# How a nanobody meets the Pro72 face of a C40 family peptidase

What stands out at this site? A proline, sitting in the middle of the contact area, touched by all three binding loops of the nanobody and by its framework. The target is a C40 family peptidase from Hyphomicrobiales, possibly one domain of a longer protein. Structures and outcomes here are all computed; no experiment stands behind them.

Target sequence: MTHWSGAYVGLPWRAGGRDAQGCDCWGLVRLIYQDVAKIALDPLNGLYVTAEEREDIAAIVAGEMAHGPWFPIEPGAECELDVLLFRCLGLQSHVGVVAGRGLMLHATAGQTSCIERYQDGRWRPRLSGIFRHRDAR

Starting nanobody: QVQLQESGGGLVQAGGSLRLSCAASGSISKIYFMGWYRQAPGKQREFVAISGINRIDYAGSVKGRFTISRDNAKNTVYLQMNSLEPEDTAVYYCNVFDLKDMYWGQGTQVTVSA

The predicted pose of the binder on its target:
């Protein structure tokens, strides 16, 4: 049986992208939630334009996580589909989706989407928060 | 670097009231929300209340009995707990989400006797 995460590896990266032909970090989260969780997330389109708007991106992403329906989860209690929030250059501007067993699915500029470990390595010290959607199973 | 100090827990009779406080100190930046979670023995930590920018949420089991409030000048969040029931017995954890990070307190015990 194929785990759902496999369908979302190797997707091309595109700033502001929101579909399988190109997505950024939030776009990938949104695509997974639409397809797997059957939950439509705010696309946040038009709220940021370039990677140079890193402070604006951080405010938008962290602001989204600060709303209901999102609720913080203590590290170690996360489950599949929980959203991980990361610091990049000191700003909470990057997200990923828990795929289980200490693995996440995420998209980073200049790379296709991939599965990486977040409980060790370069992403562990950047983890800023974990959030569960009220309607996610 | 950031420290959360919870207080106000204790033993109370069913129907009684308690007020929890949590003060955030250290290198705190713009706060997105402050909140309360609780954990009864053998259970997962569960949401109780959150106060943030244009946001006040309560768990259904405490709505109408608990009130969250903040003193932004002191970076302090409060939980007024009225009409306490034995099922409210738990360790209560303060939670803060700011521009830089997510922080959790060490917890304060609330015990509600029948």
């Amino acid at each position: 049986m194929t785990h759902w995460s496999g369908a979302y590896v190797g997707l091309p990266w595109r700033a502001g992208g929101r579909d399988a032909q190109g997505c950024d970090c939030w776009g990938l989260v949104r695509l997974i939630y639409q397809d797997v969780a059957k939950i439509a997330l705010d696309p946040l389109n038009g709220l940021y334009v370039t990677a140079e708007e890193r402070e604006d991106i951080a405010a938008i992403v962290a602001g989204e996580m600060a709303h209901g329906p999102w609720f913080p989860i203590e590290p170690g209690a996360e489950c599949e589909l929980d959203v991980l929030l990361f610091r990049c250059l000191g700003l909470q501007s990057h997200v990923g989706v828990v795929a289980g067993r200490g693995l996440m699915l995420h998209a980073t500029a200049g790379q296709t989407s991939c599965i990486e470990r977040y409980q060790d390595g370069r992403w562990r010290p950047r983890l800023s928060g974990i959030f569960r959607h009220r309607d996610a199973r | 670097q950031v420290q959360l100090q919870e207080s106000g827990g204790g033993l109370v009779q069913a129907g009684g009231s308690l007020r929890l406080s949590c003060a955030a100190s250290g290198s705190i930046s713009k706060i997105y929300f402050m909140g309360w979670y609780r954990q009864a023995p053998g259970k997962q930590r569960e949401f109780v209340a959150i106060s943030g920018i244009n946001r006040i949420d309560y768990a259904g089991s405490v709505k109408g009995r608990f009130t969250i409030s903040r003193d932004n000048a002191k970076n302090t969040v409060y939980l007024q707990m009225n009409s306490l029931e034995p099922e409210d017995t738990a360790v209560y954890y303060c939670n803060v989400f700011d521009l830089k990070d997510m922080y959790w307190g060490q917890g304060t015990q609330v015990t509600v006797s029948a």

Residues are numbered sequentially along each chain. The proline is the target's Pro72. Around it lie a helix with Ala62 and Ala66, a turn through His67 and Gly68, and strands carrying Phe71, Arg87 and Phe131. In the starting model, the binder's Phe33, Ile50, Asn95 and Met102 pack on Pro72, Arg55 holds the turn, and Asp101 forms a salt bridge with Arg87.

## CDR3 beside Pro72 and Gln92

Would the p.Lys30Arg/p.Asn95Phe variant be preferred over the starting design for engaging the target? Yes, it is predicted to bind better, and it becomes the best design so far. Position 30, in CDR1, has no steady target contact with either residue. Position 95, in CDR3, packs on the target's Pro72 before and after. A nonpolar ring probably suits proline better than asparagine's polar amide, though the trial does not separate the two swaps.

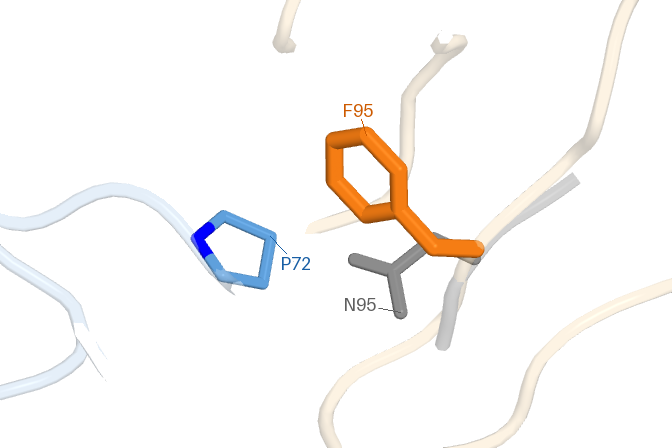
p.Asn95Phe beside the target's Pro72, with the old side chain in gray, the new one in orange and the target residue in blue. The close-ups each come from a single predicted structure, whose polar contacts are dashed; the description keeps to bonds found in a majority of the models.

Is p.Asp98Thr, also in CDR3, likely to be harmful to binding? No, it is likely beneficial: the model ranks it better, and it joins the best design so far. Residue 98 bonds to the target's Gln92 through its own backbone, so that bond survives the swap. Nearby, Leu99 now packs on Ala59, while Lys100 and Met102 lose backbone bonds. A small shift of the loop may account for the gain, but the contacts do not settle it.

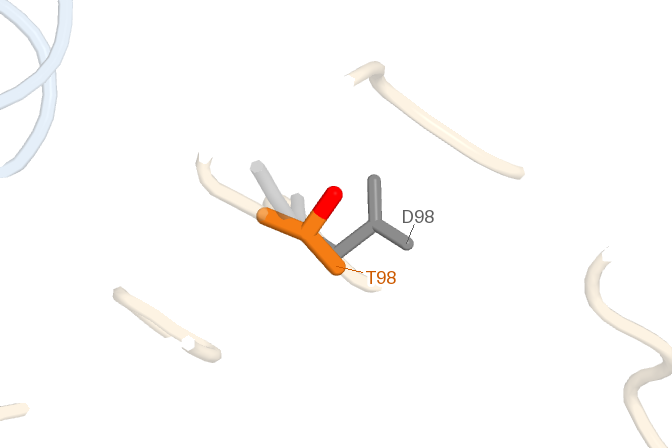
p.Asp98Thr in CDR3, where no target residue is close enough to be drawn.

## CDR1 and CDR2 between Ala66 and Phe71

Does p.Phe33Trp/p.Ile50Leu confer improved recognition of the target? No, recognition is predicted to worsen greatly, and the best design so far stands. Phe33, in CDR1, packs on the target's Ala66, Pro72 and Phe131; Ile50, in CDR2, only grazes Phe71 and Pro72. For the variant, the model finds no placement it can trust, so the new contacts cannot be read. Tryptophan's extra bulk may be hard to fit here, but the leucine could also contribute.

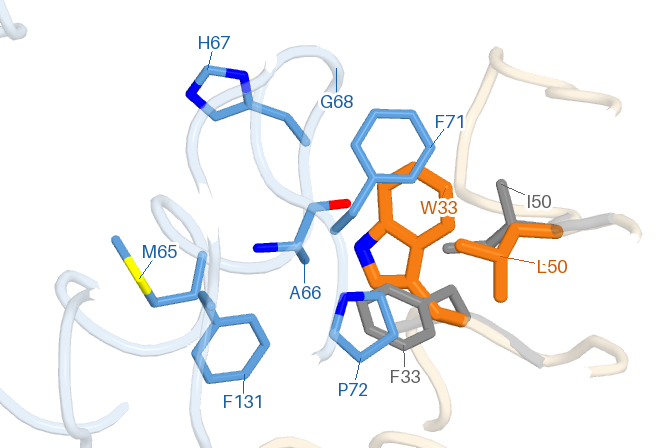
p.Phe33Trp/p.Ile50Leu laid onto the earlier design's pose, near the target's Ala66, Phe71, Pro72 and Phe131.

Does p.Arg55His/p.Asp57Tyr, a pair in CDR2, make the binder–target association less stable? Yes, it is predicted to be far less stable, so the pair is dropped. Arg55's side chain bonds to the backbone of the target's Ala66, His67 and Trp70. His55 still packs on His67 and Gly68 but makes none of those bonds. Position 57 trades packing on Phe71 for packing on Arg134. Histidine is shorter than arginine and may not replace its several bonds, though the tyrosine's share is unknown.

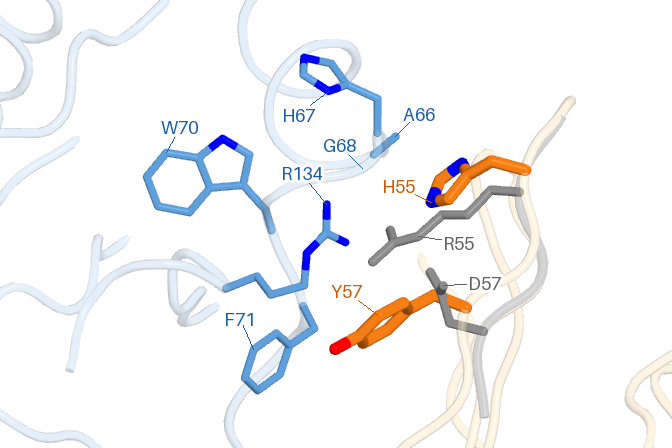
p.Arg55His/p.Asp57Tyr near the target's Ala66, His67, Gly68, Trp70, Phe71 and Arg134.

## CDR3 and CDR1 along the Ala62–Ala66 helix

Does p.Phe97Trp/p.Met102Phe render the binder less effective at binding the target? Yes, it is predicted to be less effective, and neither CDR3 swap is kept. On their own contacts both look sound: Trp97 keeps Phe97's packing on Ala62, Met65, Ala66, Leu85 and Phe131 and adds a bond to Gln92, while Phe102 keeps Pro72 and adds Phe131. The losses fall elsewhere, as Tyr32 leaves Gly63 and Ala66 and Leu99 leaves Ala59. Two bulkier side chains may crowd the loops, but which matters more is not shown.

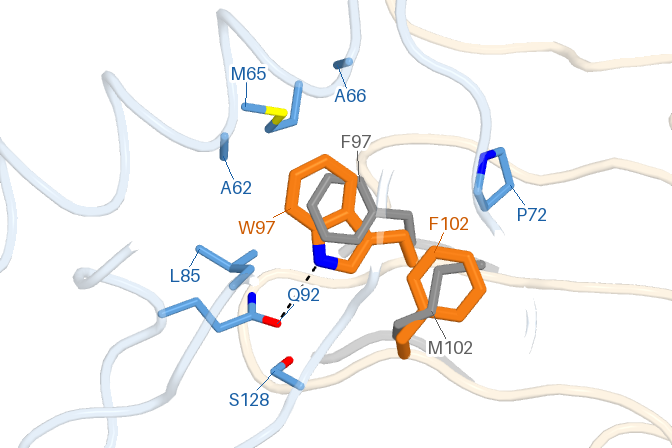
p.Phe97Trp/p.Met102Phe near the target's Ala62, Met65, Ala66, Pro72, Leu85 and Gln92.

Would the p.Phe97Thr/p.Met102Leu variant be preferred over the best design so far for engaging the target? No, the best design so far is predicted to bind far better. Here too the variant has no reliable modelled placement, so only the old contacts are known: Phe97 on the nonpolar patch from Ala62 to Phe131, and Met102 on Pro72. Threonine is small and partly polar, which probably suits that patch poorly. The milder change to leucine cannot be judged separately.

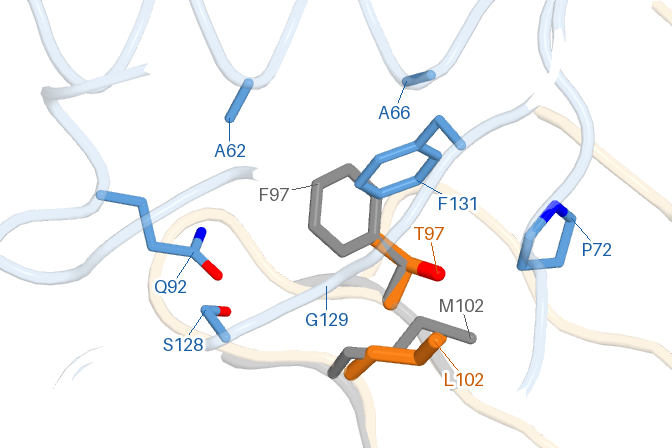
p.Phe97Thr/p.Met102Leu laid onto the earlier design's pose, near the target's Ala62, Ala66, Pro72, Gln92 and Phe131.

Is p.Phe33Met/p.Lys100Gln, one swap in CDR1 and one in CDR3, likely to be harmful to binding? No, it is likely beneficial: the model ranks it better, and both swaps enter the best design so far. Met33 keeps the packing on the target's Ala66 and Pro72 but gives up Phe131. Position 100 only skims Arg87 and Gln92 either way. Removing lysine's positive charge near the positive Arg87 may help. Ile50 now packs on Phe71, Ile53 on Ala66 and Leu99 on Ala58, against some losses, and the two swaps' shares stay unknown.

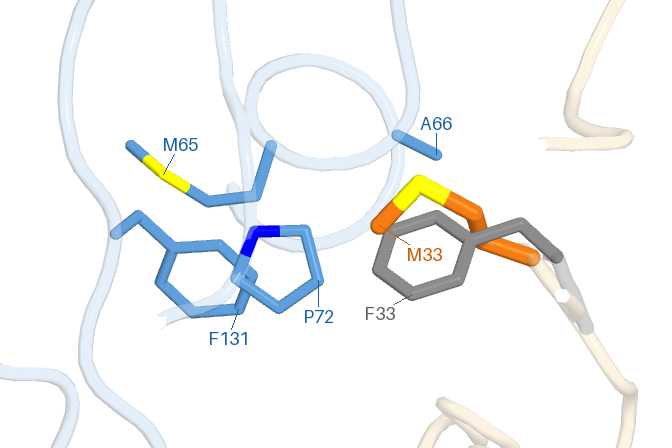
p.Phe33Met near the target's Met65, Ala66, Pro72 and Phe131.

## From the His67 turn to Arg87

Does p.Arg55Leu, in CDR2, confer improved recognition of the target? No, recognition is predicted to worsen greatly, and arginine stays. In the best design so far, Arg55 bonds to the backbone of the target's Ala66, His67, Gly68 and Trp70 and packs on the turn. Leu55 merely brushes the first three. A nonpolar side chain cannot form such hydrogen bonds, which likely explains much of the drop, and this swap stands alone. Phe47 also loses Phe71, and Trp104 loses Pro72.

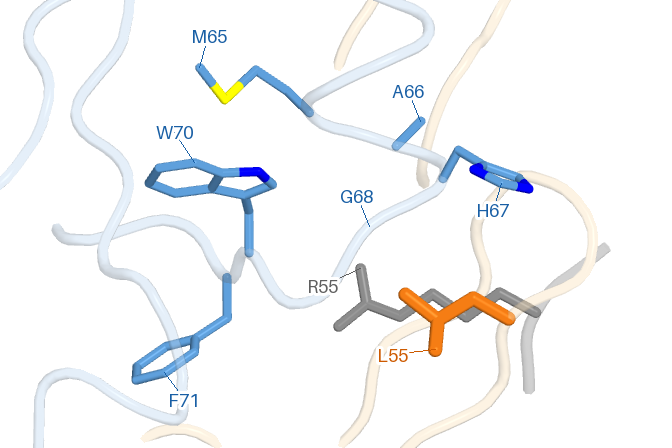
p.Arg55Leu near the target's Ala66, His67, Gly68, Trp70 and Phe71.

Does p.Ile53Val/p.Phe97Gln make the binder–target association less stable? Yes, the prediction is a less stable association, so the best design so far is unchanged. In CDR2, Val53 keeps its packing on the target's Ala66 and adds a backbone-to-backbone bond there. In CDR3, Gln97 bonds to the backbone of Ala62 but loses Met65, Leu85 and Phe131. A polar side chain probably suits that nonpolar patch less well, even with a new bond, though the trial does not isolate it.

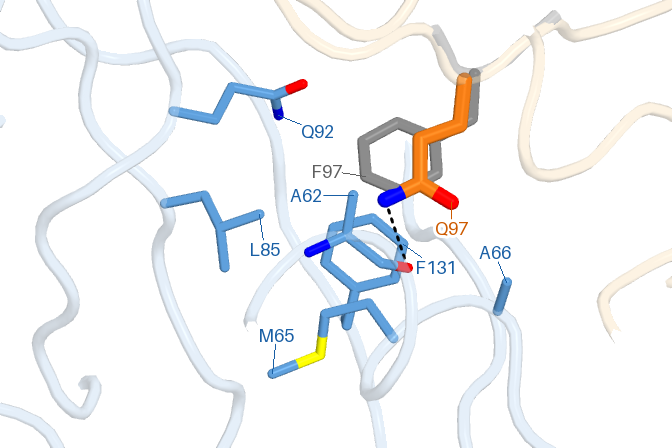
p.Phe97Gln near the target's Ala62, Met65, Ala66, Leu85, Gln92 and Phe131.

Does p.Phe95Leu, in CDR3, render the binder less effective at binding the target? No; it is predicted to be equally effective, and with no gain Phe95 is retained. Both side chains pack on the target's Pro72, and no other contact changes. Being nonpolar seems to matter more here than being aromatic.

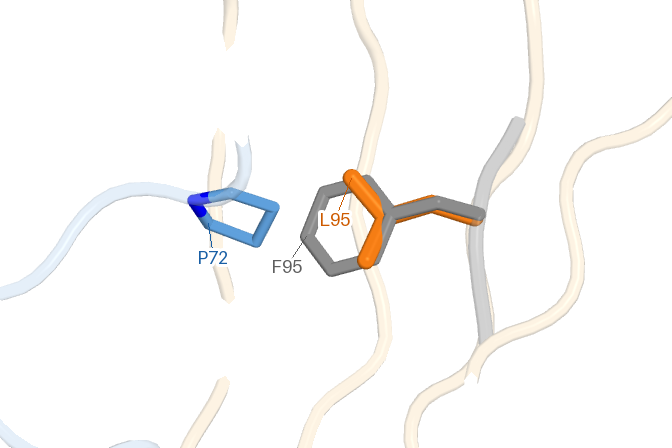
p.Phe95Leu beside the target's Pro72.

Would the p.Tyr32Ile/p.Asp101His variant be preferred over the best design so far for engaging the target? No, the best design so far is predicted to bind better. In CDR1, Ile32 packs on the target's Ala62 and Ala66, where Tyr32 had Ala62 and Gly63. In CDR3, Asp101's salt bridge with Arg87 gives way to a hydrogen bond from His101, while the backbone bond to Gln92 persists. Losing aspartate's negative charge opposite an arginine is a likely cost, but the isoleucine may add to it. Leu99 also leaves Ala58 and Ala59.

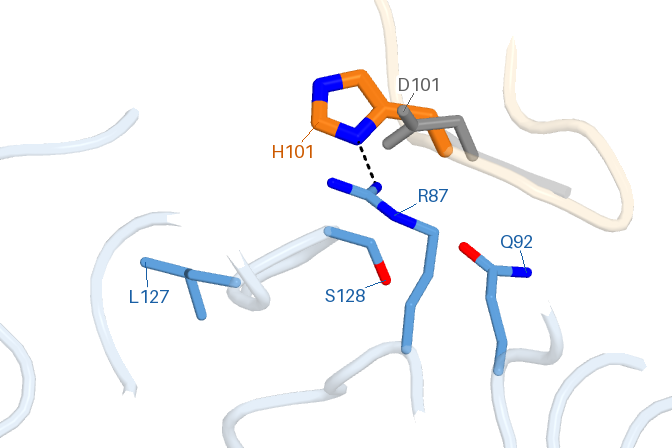
p.Asp101His near the target's Arg87, Gln92, Leu127 and Ser128.

## CDR1 and CDR2 around the helix and turn

Is p.Tyr32Arg/p.Ile53Thr likely to be harmful to binding? No, it is likely neutral by the model's estimate, and the best design so far stays as it is. Arg32, in CDR1, keeps the target's Ala62, loses Gly63 and bonds to Gln92. Thr53, in CDR2, no longer holds Ala66. The new polar bond may offset the lost nonpolar contact, though Phe97 also exchanges Ala62 and Met65 for Ala66.

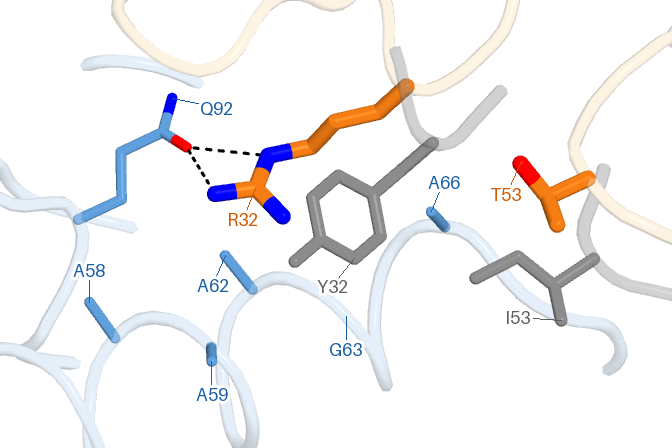
p.Tyr32Arg/p.Ile53Thr near the target's Ala59, Ala62, Gly63, Ala66 and Gln92.

Does p.Asp57Met, in CDR2, confer improved recognition of the target? No, recognition is predicted to worsen greatly, and aspartate remains. This is despite a visible gain, since Asp57 only grazes the target's Gly68 while Met57 packs on Phe71. Elsewhere, Arg55 loses its packing on His67, and Trp104 loses Pro72 and Glu74. Those losses fit the direction of the result, but the contacts do not show why removing this acid costs so much.

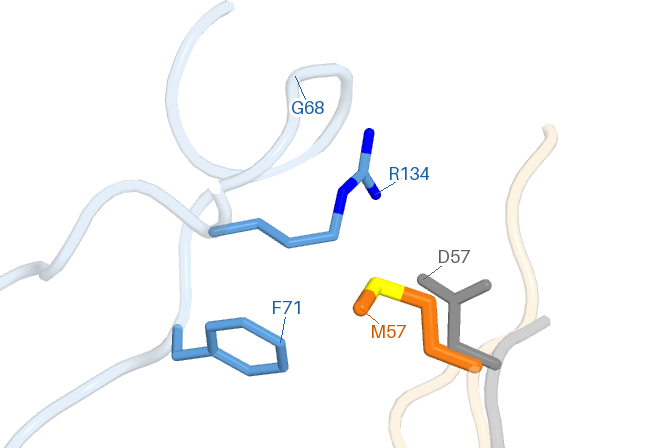
p.Asp57Met near the target's Gly68, Phe71 and Arg134.

Does p.Arg55His, this time alone, make the binder–target association less stable? Yes, it is predicted to be far less stable, and the arginine stays. His55 keeps a bond to the backbone of the target's Gly68 and packs there, but the bonds to Ala66, His67 and Trp70 are gone. Histidine is polar, yet it is shorter and apparently cannot cover arginine's range of partners.

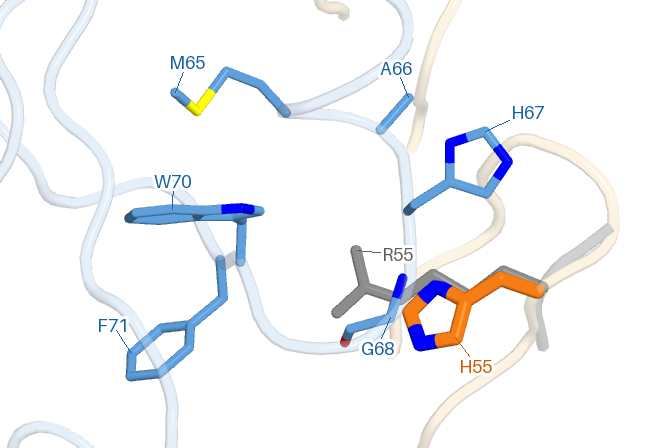
p.Arg55His near the target's Ala66, His67, Gly68, Trp70 and Phe71.

Does p.Tyr32Met/p.Arg55Leu render the binder less effective at binding the target? Yes, it is predicted to be far less effective, so neither swap is adopted. Met32 keeps the target's Ala62 but not Gly63. Leu55 has only glancing contact with Ala66, Gly68 and Arg134, and none of arginine's bonds. Since p.Arg55Leu alone was also predicted to be far worse, its loss of hydrogen bonding is probably enough to explain this; the effect of Met32 remains hidden.

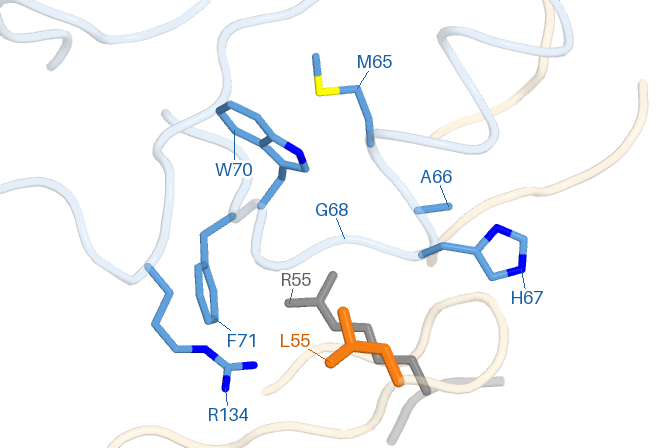
p.Arg55Leu near the target's Ala66, His67, Gly68, Trp70, Phe71 and Arg134.

Would the p.Met33Phe/p.Met102Pro variant be preferred over the best design so far for engaging the target? No, the best design so far is predicted to bind far better. Met33 packs on the target's Ala66 and Pro72, and Met102 on Pro72 and Phe131. The model cannot place the variant with confidence. Phe33 was present in earlier designs that could be placed, so suspicion falls on the rigid proline in CDR3, but the pair is not separated.

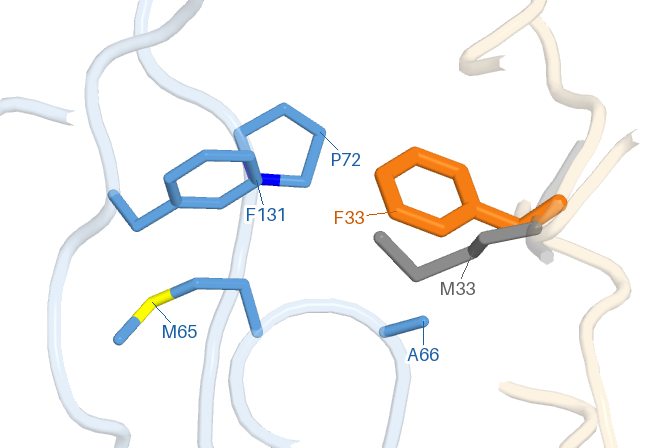
p.Met33Phe near the target's Met65, Ala66, Pro72 and Phe131.

## What does this target want from a binder?

The best design overall is the one reached with p.Phe33Met/p.Lys100Gln, which also carries p.Lys30Arg, p.Asn95Phe and p.Asp98Thr. It is predicted to be far better than the start.

Best design: QVQLQESGGGLVQAGGSLRLSCAASGSISRIYMMGWYRQAPGKQREFVAISGINRIDYAGSVKGRFTISRDNAKNTVYLQMNSLEPEDTAVYYCFVFTLQDMYWGQGTQVTVSA

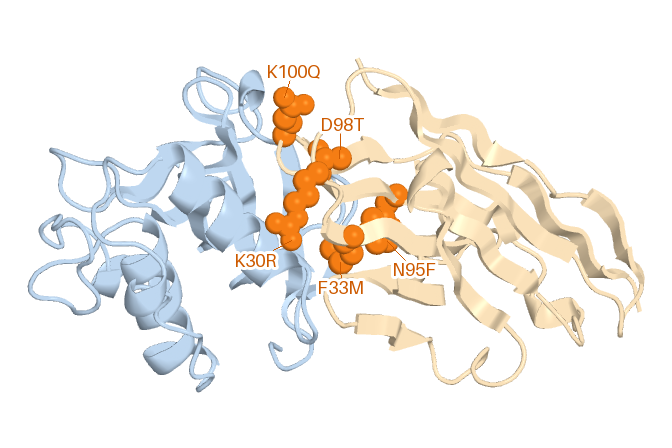
The whole final complex, with the target in pale blue, the binder in pale orange and the side chains that differ from the start as orange spheres.

The predictions favor, above all, an arginine at position 55, whose side chain bonds to the backbone of the target's 66–70 stretch; histidine and leucine each fail there alone. They also favor keeping Asp57, although its contacts do not say why.

Against Pro72, position 95 wants a nonpolar side chain, and phenylalanine and leucine serve equally. Position 33 appears to suit methionine, while tryptophan is doubtful. Position 97 seems to need phenylalanine on the nonpolar patch: threonine, glutamine and even tryptophan fared worse, always alongside another swap. Met102 is best left alone for the same guarded reason.

Facing Arg87, an acid at 101 looks valuable and a positive charge at 100 looks unhelpful, though neither was tested alone. Threonine at 98 is favored over aspartate. Positions 32 and 53 may allow some variety, since changing both to polar residues cost nothing in the prediction. Untested but well placed are Tyr37 and Trp104 on Pro72, Phe47 on Phe71, and Arg45 in a salt bridge with Glu74; the modelled contacts give reason to keep them.